# Side-chain swaps in a nanobody against 7,8-dihydroneopterin aldolase

A glutamate on a helix of the target, 7,8-dihydroneopterin aldolase from Actinomycetota, was the most distinctive residue of the site. The starting nanobody hydrogen-bonded to it through CDR2, while CDR3 lay along a nearby strand and the target's C-terminal tail. All structures and binding outcomes here came from prediction, with nothing measured.

Target sequence: MEIRVEGLEIYAHHGATAEERATGGRYVLDVVLFVSACRAGETDALADTIDYGAVVGRVVEVVRGDSYRLLERLATVVAEDLLARFPVDRVWVRVAKPQPPLDAVVAAAAVTVELTRPLT

Starting nanobody: QVQLVETGGGLVQAGGSLRLSCAASGSTISNYAMGWFRQAPGKEREFVATIWAYTNLPYYADSVKGRFTISRDNGKNMVYLQMHSLKPEDTAIYYCAAEKVSIRSSRRGPVYWGQGTQVTVSS

Numbering is sequential along each chain. Every swap was made in the binder, on the best design so far, called the template.

## 1. Gly35→Leu and Ala98→Leu

Gly35 in CDR1 and Ala98 in CDR3 both grazed target Leu119. Adding these swaps was predicted to make binding much weaker. No reliable complex emerged, perhaps because the larger side chains crowded the space that received Leu119.

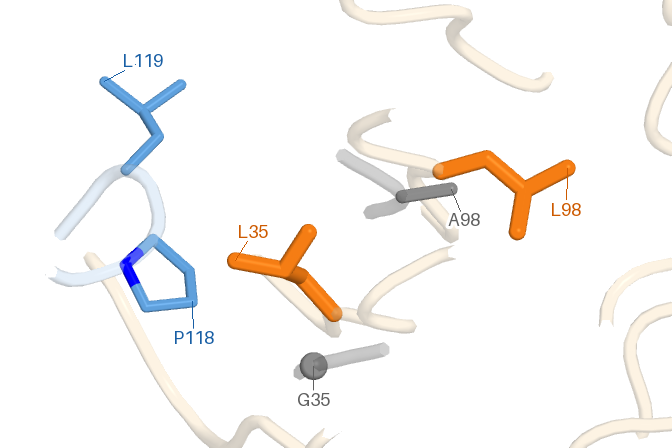
Gly35→Leu and Ala98→Leu near target Pro118 and Leu119, with old side chains gray, new ones orange and target residues blue. The close-ups each come from a single predicted structure, whose polar contacts are dashed; a bond that most other predictions lack is treated as absent in the text.

## 2. Trp52→Leu and Ile103→Val

Trp52 in CDR2 lay against target Glu80, Leu83, Ala84, Arg117 and Pro118, and Ile103 in CDR3 against target Thr76. If tested, this variant was expected to finish far ahead, and it became the template.

Leu52 kept Glu80, Ala84 and Pro118, while binder Tyr59 gained contact with target Arg117 and a hydrogen bond to the Pro118 backbone. Val103 met target Val113 and Leu115 and bonded backbone to backbone with Glu114. Smaller side chains may have let the loops seat better, although neither swap was tried alone.

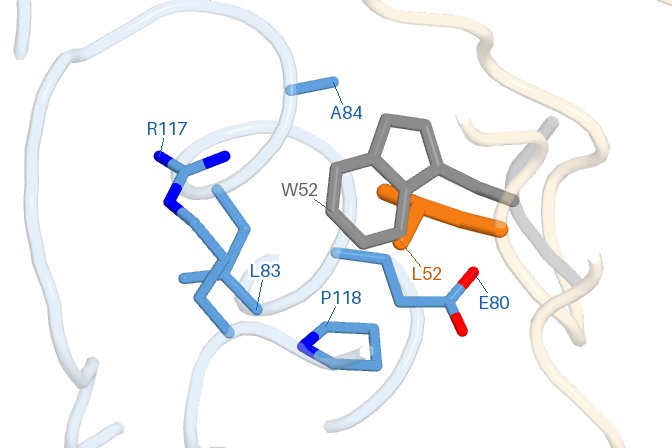
Trp52→Leu with target Glu80, Leu83, Ala84, Arg117 and Pro118.

## 3. Tyr54→Arg and Thr55→Leu

Both CDR2 residues hydrogen-bonded to target Glu80. Tyr54 also touched target Arg73 and Thr76, and Thr55 touched Val77. Predicted affinity fell far below the template's.

Arg54 formed a salt bridge with Glu80 but sat near the positive Arg73. Leu55 and binder Ala53 no longer hydrogen-bonded to Glu80. Repulsion and lost bonds probably outweighed the new ion pair.

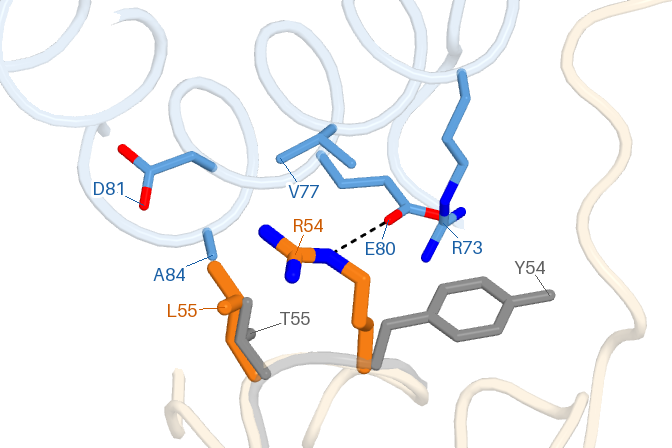
Tyr54→Arg and Thr55→Leu near target Arg73, Val77 and Glu80, with the old binder overlaid on the new pose.

## 4. Leu52→Gln and Ser105→Leu

Leu52 contacted target Glu80, Ala84 and Pro118, while Ser105 in CDR3 brushed target Glu114. These swaps were predicted to weaken binding greatly. The variant could not be placed with confidence. A polar amide may have suited the nonpolar Ala84 and Pro118 poorly, though Leu105 could also have contributed.

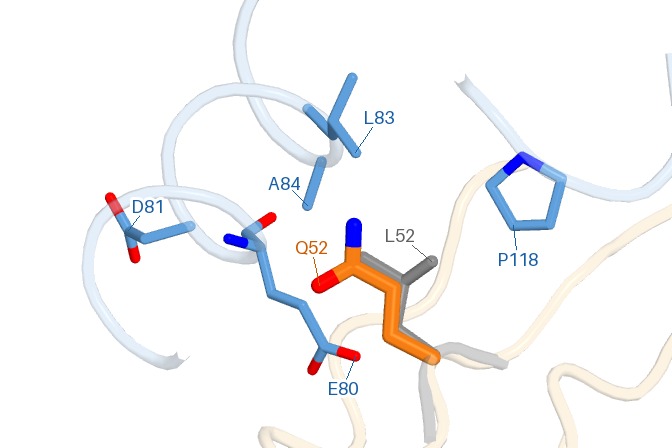
Leu52→Gln overlaid on the earlier pose, near target Glu80, Ala84 and Pro118.

## 5. Leu52→Lys and Leu57→Ile

Leu52 bridged the target's helix and tail, and Leu57, also in CDR2, rested on target Asp81 and Ala84. In a test, this variant was expected to trail the template badly. Its binding mode was uncertain. Burying a charge at 52 was a plausible cost, as was branching near the backbone at 57.

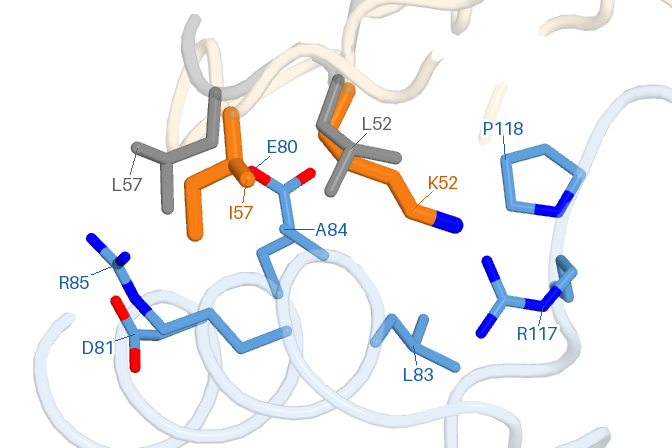
Leu52→Lys and Leu57→Ile overlaid on the earlier pose, near target Glu80, Asp81, Ala84 and Pro118.

## 6. Ala53→Asn and Glu99→Val

The backbone of Ala53 in CDR2 hydrogen-bonded to target Glu80. Glu99 in CDR3 lay against target Pro118 and Leu119 and bonded to the latter's backbone. Computed affinity was sharply diminished versus the template. No dependable pose resulted. Valine cannot form a side-chain hydrogen bond, which may have loosened the tail, and Asn53 may have disturbed CDR2.

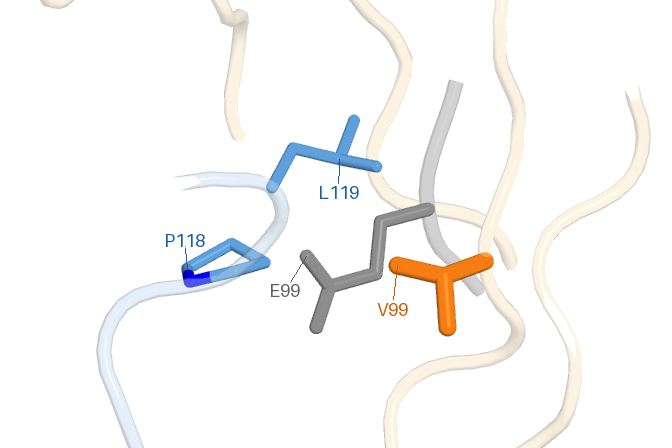
Glu99→Val with target Pro118 and Leu119.

## 7. Ser102→Asp and Arg108→Tyr

In CDR3, Ser102 skimmed target Glu114 and Leu115, while Arg108 touched target Thr116 and hydrogen-bonded to Thr120. Adding this pair was predicted to make binding weaker.

Tyr108 met Thr116 and Pro118 and bonded to the Thr116 backbone, but the Thr120 bond disappeared, as did binder Ser106's bond to Thr116. Asp102 held no lasting contact. The exchange of bonds may have been unfavorable, as may an acid near Glu114.

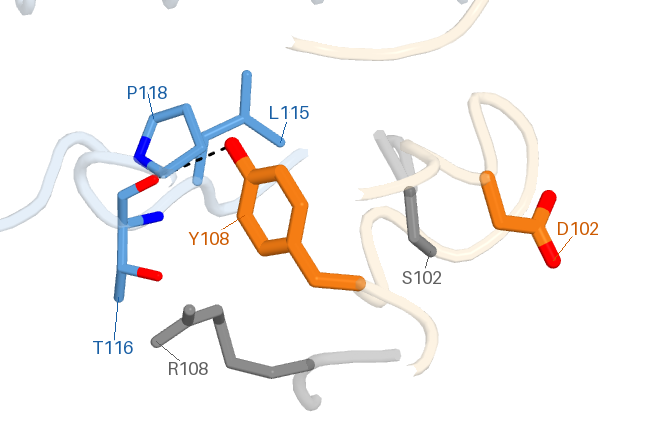
Arg108→Tyr and Ser102→Asp near target Leu115, Thr116 and Pro118, with the old binder overlaid on the new pose.

## 8. Leu52→Val and Tyr59→Asn

Leu52 touched target Glu80, Ala84 and Pro118. Tyr59 in CDR2 leaned on target Arg117 and bonded to the Pro118 backbone. If tested, the variant was expected to come out far behind the template.

Val52 reached only Glu80, and Asn59 scarcely met Arg117. The binder shifted, losing hydrogen bonds from its Thr55 side chain and Ser106 backbone. The shorter residues probably failed to span helix and tail.

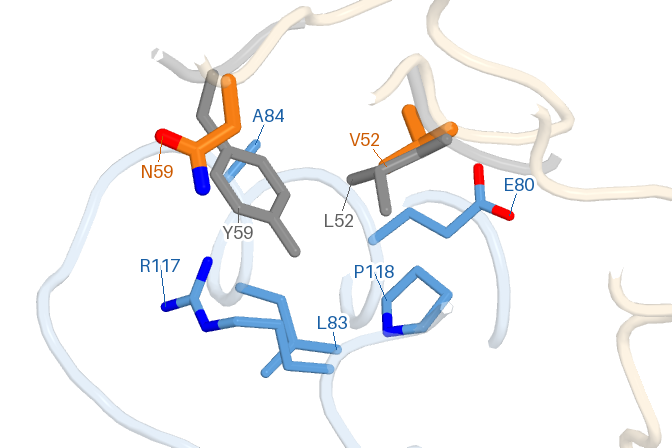
Leu52→Val and Tyr59→Asn with target Glu80, Ala84, Arg117 and Pro118.

## 9. Thr55→Val and Ala97→Gly

Thr55 touched target Val77 and bonded to Glu80 through both backbone and hydroxyl, while Ala97 in CDR3 grazed target Leu119. Modelled affinity dropped steeply from the template's. No convincing complex formed. Valine resembles threonine in shape but lacks the hydroxyl, suggesting that this group mattered, although glycine could also have loosened the base of CDR3.

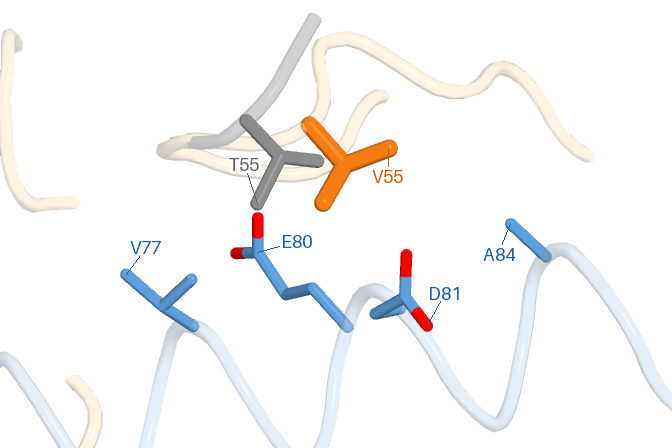
Thr55→Val with target Val77, Glu80, Asp81 and Ala84.

## 10. Val103→Ile and Ser106→Asn

Val103 lay along target Val113 to Leu115, and the backbone of Ser106 in CDR3 bonded to target Thr116. These swaps were predicted to leave binding about the same, and the template was kept.

Ile103 returned to target Thr76, and Asn106 hydrogen-bonded to Glu114, so new contacts may have offset lost ones. The tolerance of isoleucine hinted that Trp52→Leu drove the gain in variant 2, without proving it.

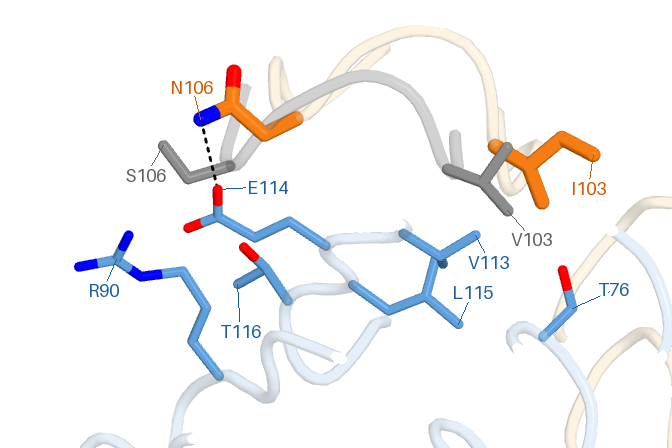
Val103→Ile and Ser106→Asn with target Thr76 and Val113 through Thr116.

## 11. Leu57→Lys and Ser106→Gln

Leu57 covered target Asp81 and Ala84, and Ser106 bonded to target Thr116. In a test, this pair was expected to fall far short of the template. Lys57 kept Ala84 but approached target Arg85, while Gln106 found no stable partner. Like-charge repulsion and the lost strand contact were both likely costs.

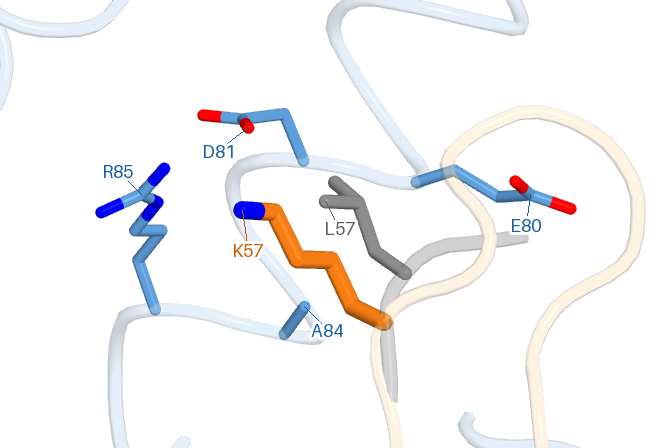
Leu57→Lys with target Glu80, Asp81, Ala84 and Arg85.

## 12. Tyr54→Asn and Arg108→Phe

Tyr54 lay against target Arg73, Thr76 and Glu80, and Arg108 engaged target Thr116 and Thr120. Predicted affinity was greatly reduced versus the template.

Asn54 hydrogen-bonded to Arg73 and Glu80, yet Phe108 made no persistent contact, and binder Ala53 and Ser106 lost their backbone bonds to the target. The new polar contacts apparently could not offset these losses and the missing ring at 54.

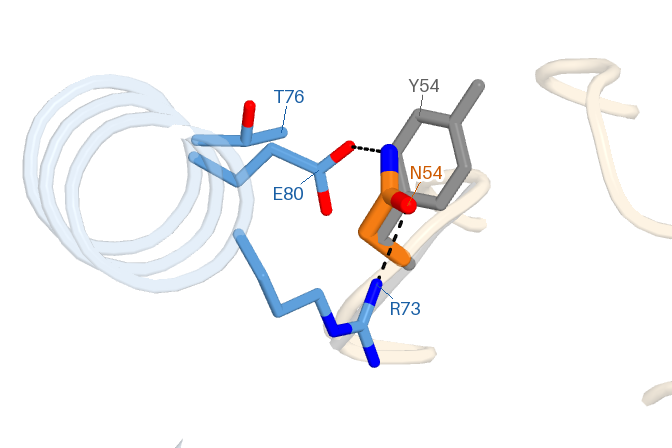
Tyr54→Asn with target Arg73, Thr76 and Glu80.

## 13. Tyr54→Phe and Asn56→Ser

Tyr54 contacted target Arg73, Thr76 and Glu80, whereas Asn56 in CDR2 had no consistent partner. Adding these swaps was predicted to make binding tighter, and the variant became the template.

Phe54 stayed against Thr76 and Glu80, and its backbone now bonded to Arg73 as well as Glu80. Binder Tyr59 gained contact with target Ala84 and a hydrogen bond to Arg117. Dropping the hydroxyl while keeping the ring may have helped CDR2 settle. Ser56 remained unengaged but could have influenced the loop's shape.

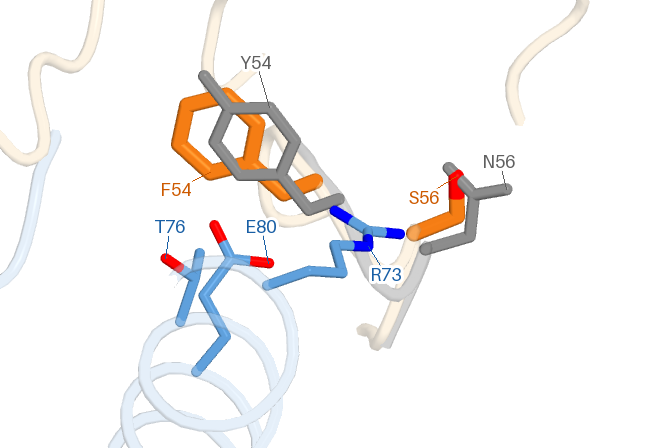
Tyr54→Phe and Asn56→Ser with target Arg73, Thr76 and Glu80.

## 14. Ser102→Thr and Val111→Ile

In CDR3, Ser102 brushed target Glu114 and Leu115, and Val111 touched target Leu119. If tested, the variant was expected to finish about level with the template, which was retained. Both new residues kept the old contacts, suggesting room for an extra methyl group but little benefit from it.

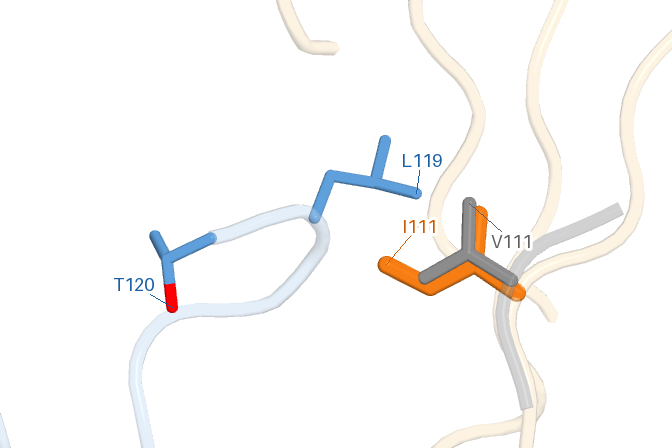
Val111→Ile with target Leu119 and Thr120.

## 15. Ser102→Gly and Ser106→Arg

Ser102 lightly touched target Glu114 and Leu115, and in this template Ser106 rested against Glu114. Computed affinity was lower than the template's.

Neither new residue held a contact, so Arg106 formed no lasting salt bridge with Glu114. In CDR2, Phe54 still touched target Arg73 but lost its bond to it, and Tyr59 left Ala84. An altered CDR3 may have disturbed the seating of the whole binder, though the contacts did not show how.

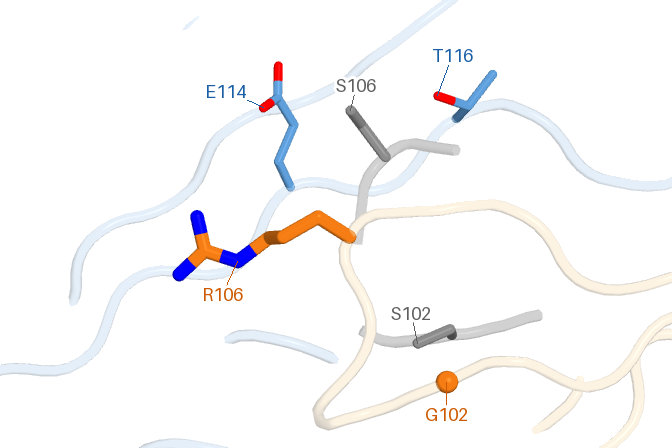
Ser106→Arg and Ser102→Gly with target Glu114 and Thr116.

## The resulting design and the target's preferences

Variant 13 was the best overall, carrying Trp52→Leu, Tyr54→Phe, Asn56→Ser and Ile103→Val. Its interface was modelled with confidence, and it was predicted to bind far better than the starting nanobody.

Final sequence: QVQLVETGGGLVQAGGSLRLSCAASGSTISNYAMGWFRQAPGKEREFVATILAFTSLPYYADSVKGRFTISRDNGKNMVYLQMHSLKPEDTAIYYCAAEKVSVRSSRRGPVYWGQGTQVTVSS

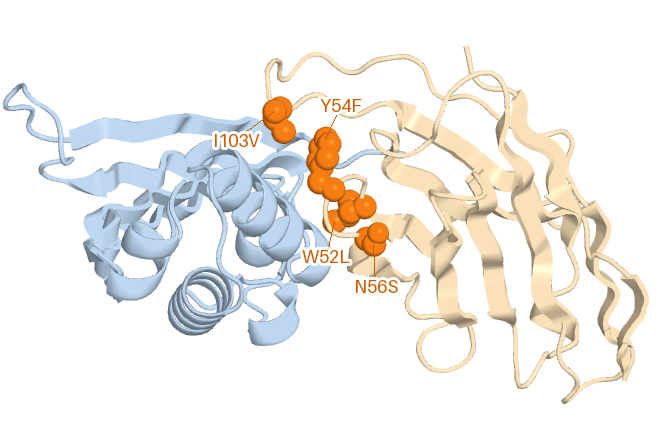
The final complex, with the target pale blue, the binder pale orange and side chains that differ from the start as orange spheres.

Because the swaps came in pairs, preferences at single positions remained inferences. Against the target's helix, the predictions favored a CDR2 that held Glu80 through the backbone of binder residues 53 to 55 and the Thr55 hydroxyl. Around these bonds they favored a medium-sized nonpolar leucine at 52, an aromatic phenylalanine at 54, leucine at 57, and a tyrosine at 59 long enough to reach target Arg117.

At the tail, the favored designs surrounded target Pro118 and Leu119 with binder Ala33, Phe37, Glu99 and a branched nonpolar residue at 111, while Glu99 and Arg108 supplied hydrogen bonds. Valine or isoleucine served at 103, and serine or threonine at 102.

The predictions argued against bulk at binder positions 35 and 98, polar or shorter side chains at 52, long ones at 106, and positive charges at 54 or 57, beside target Arg73 and Arg85. They also disfavored giving up the hydrogen bonds made by Thr55, Glu99 and Arg108.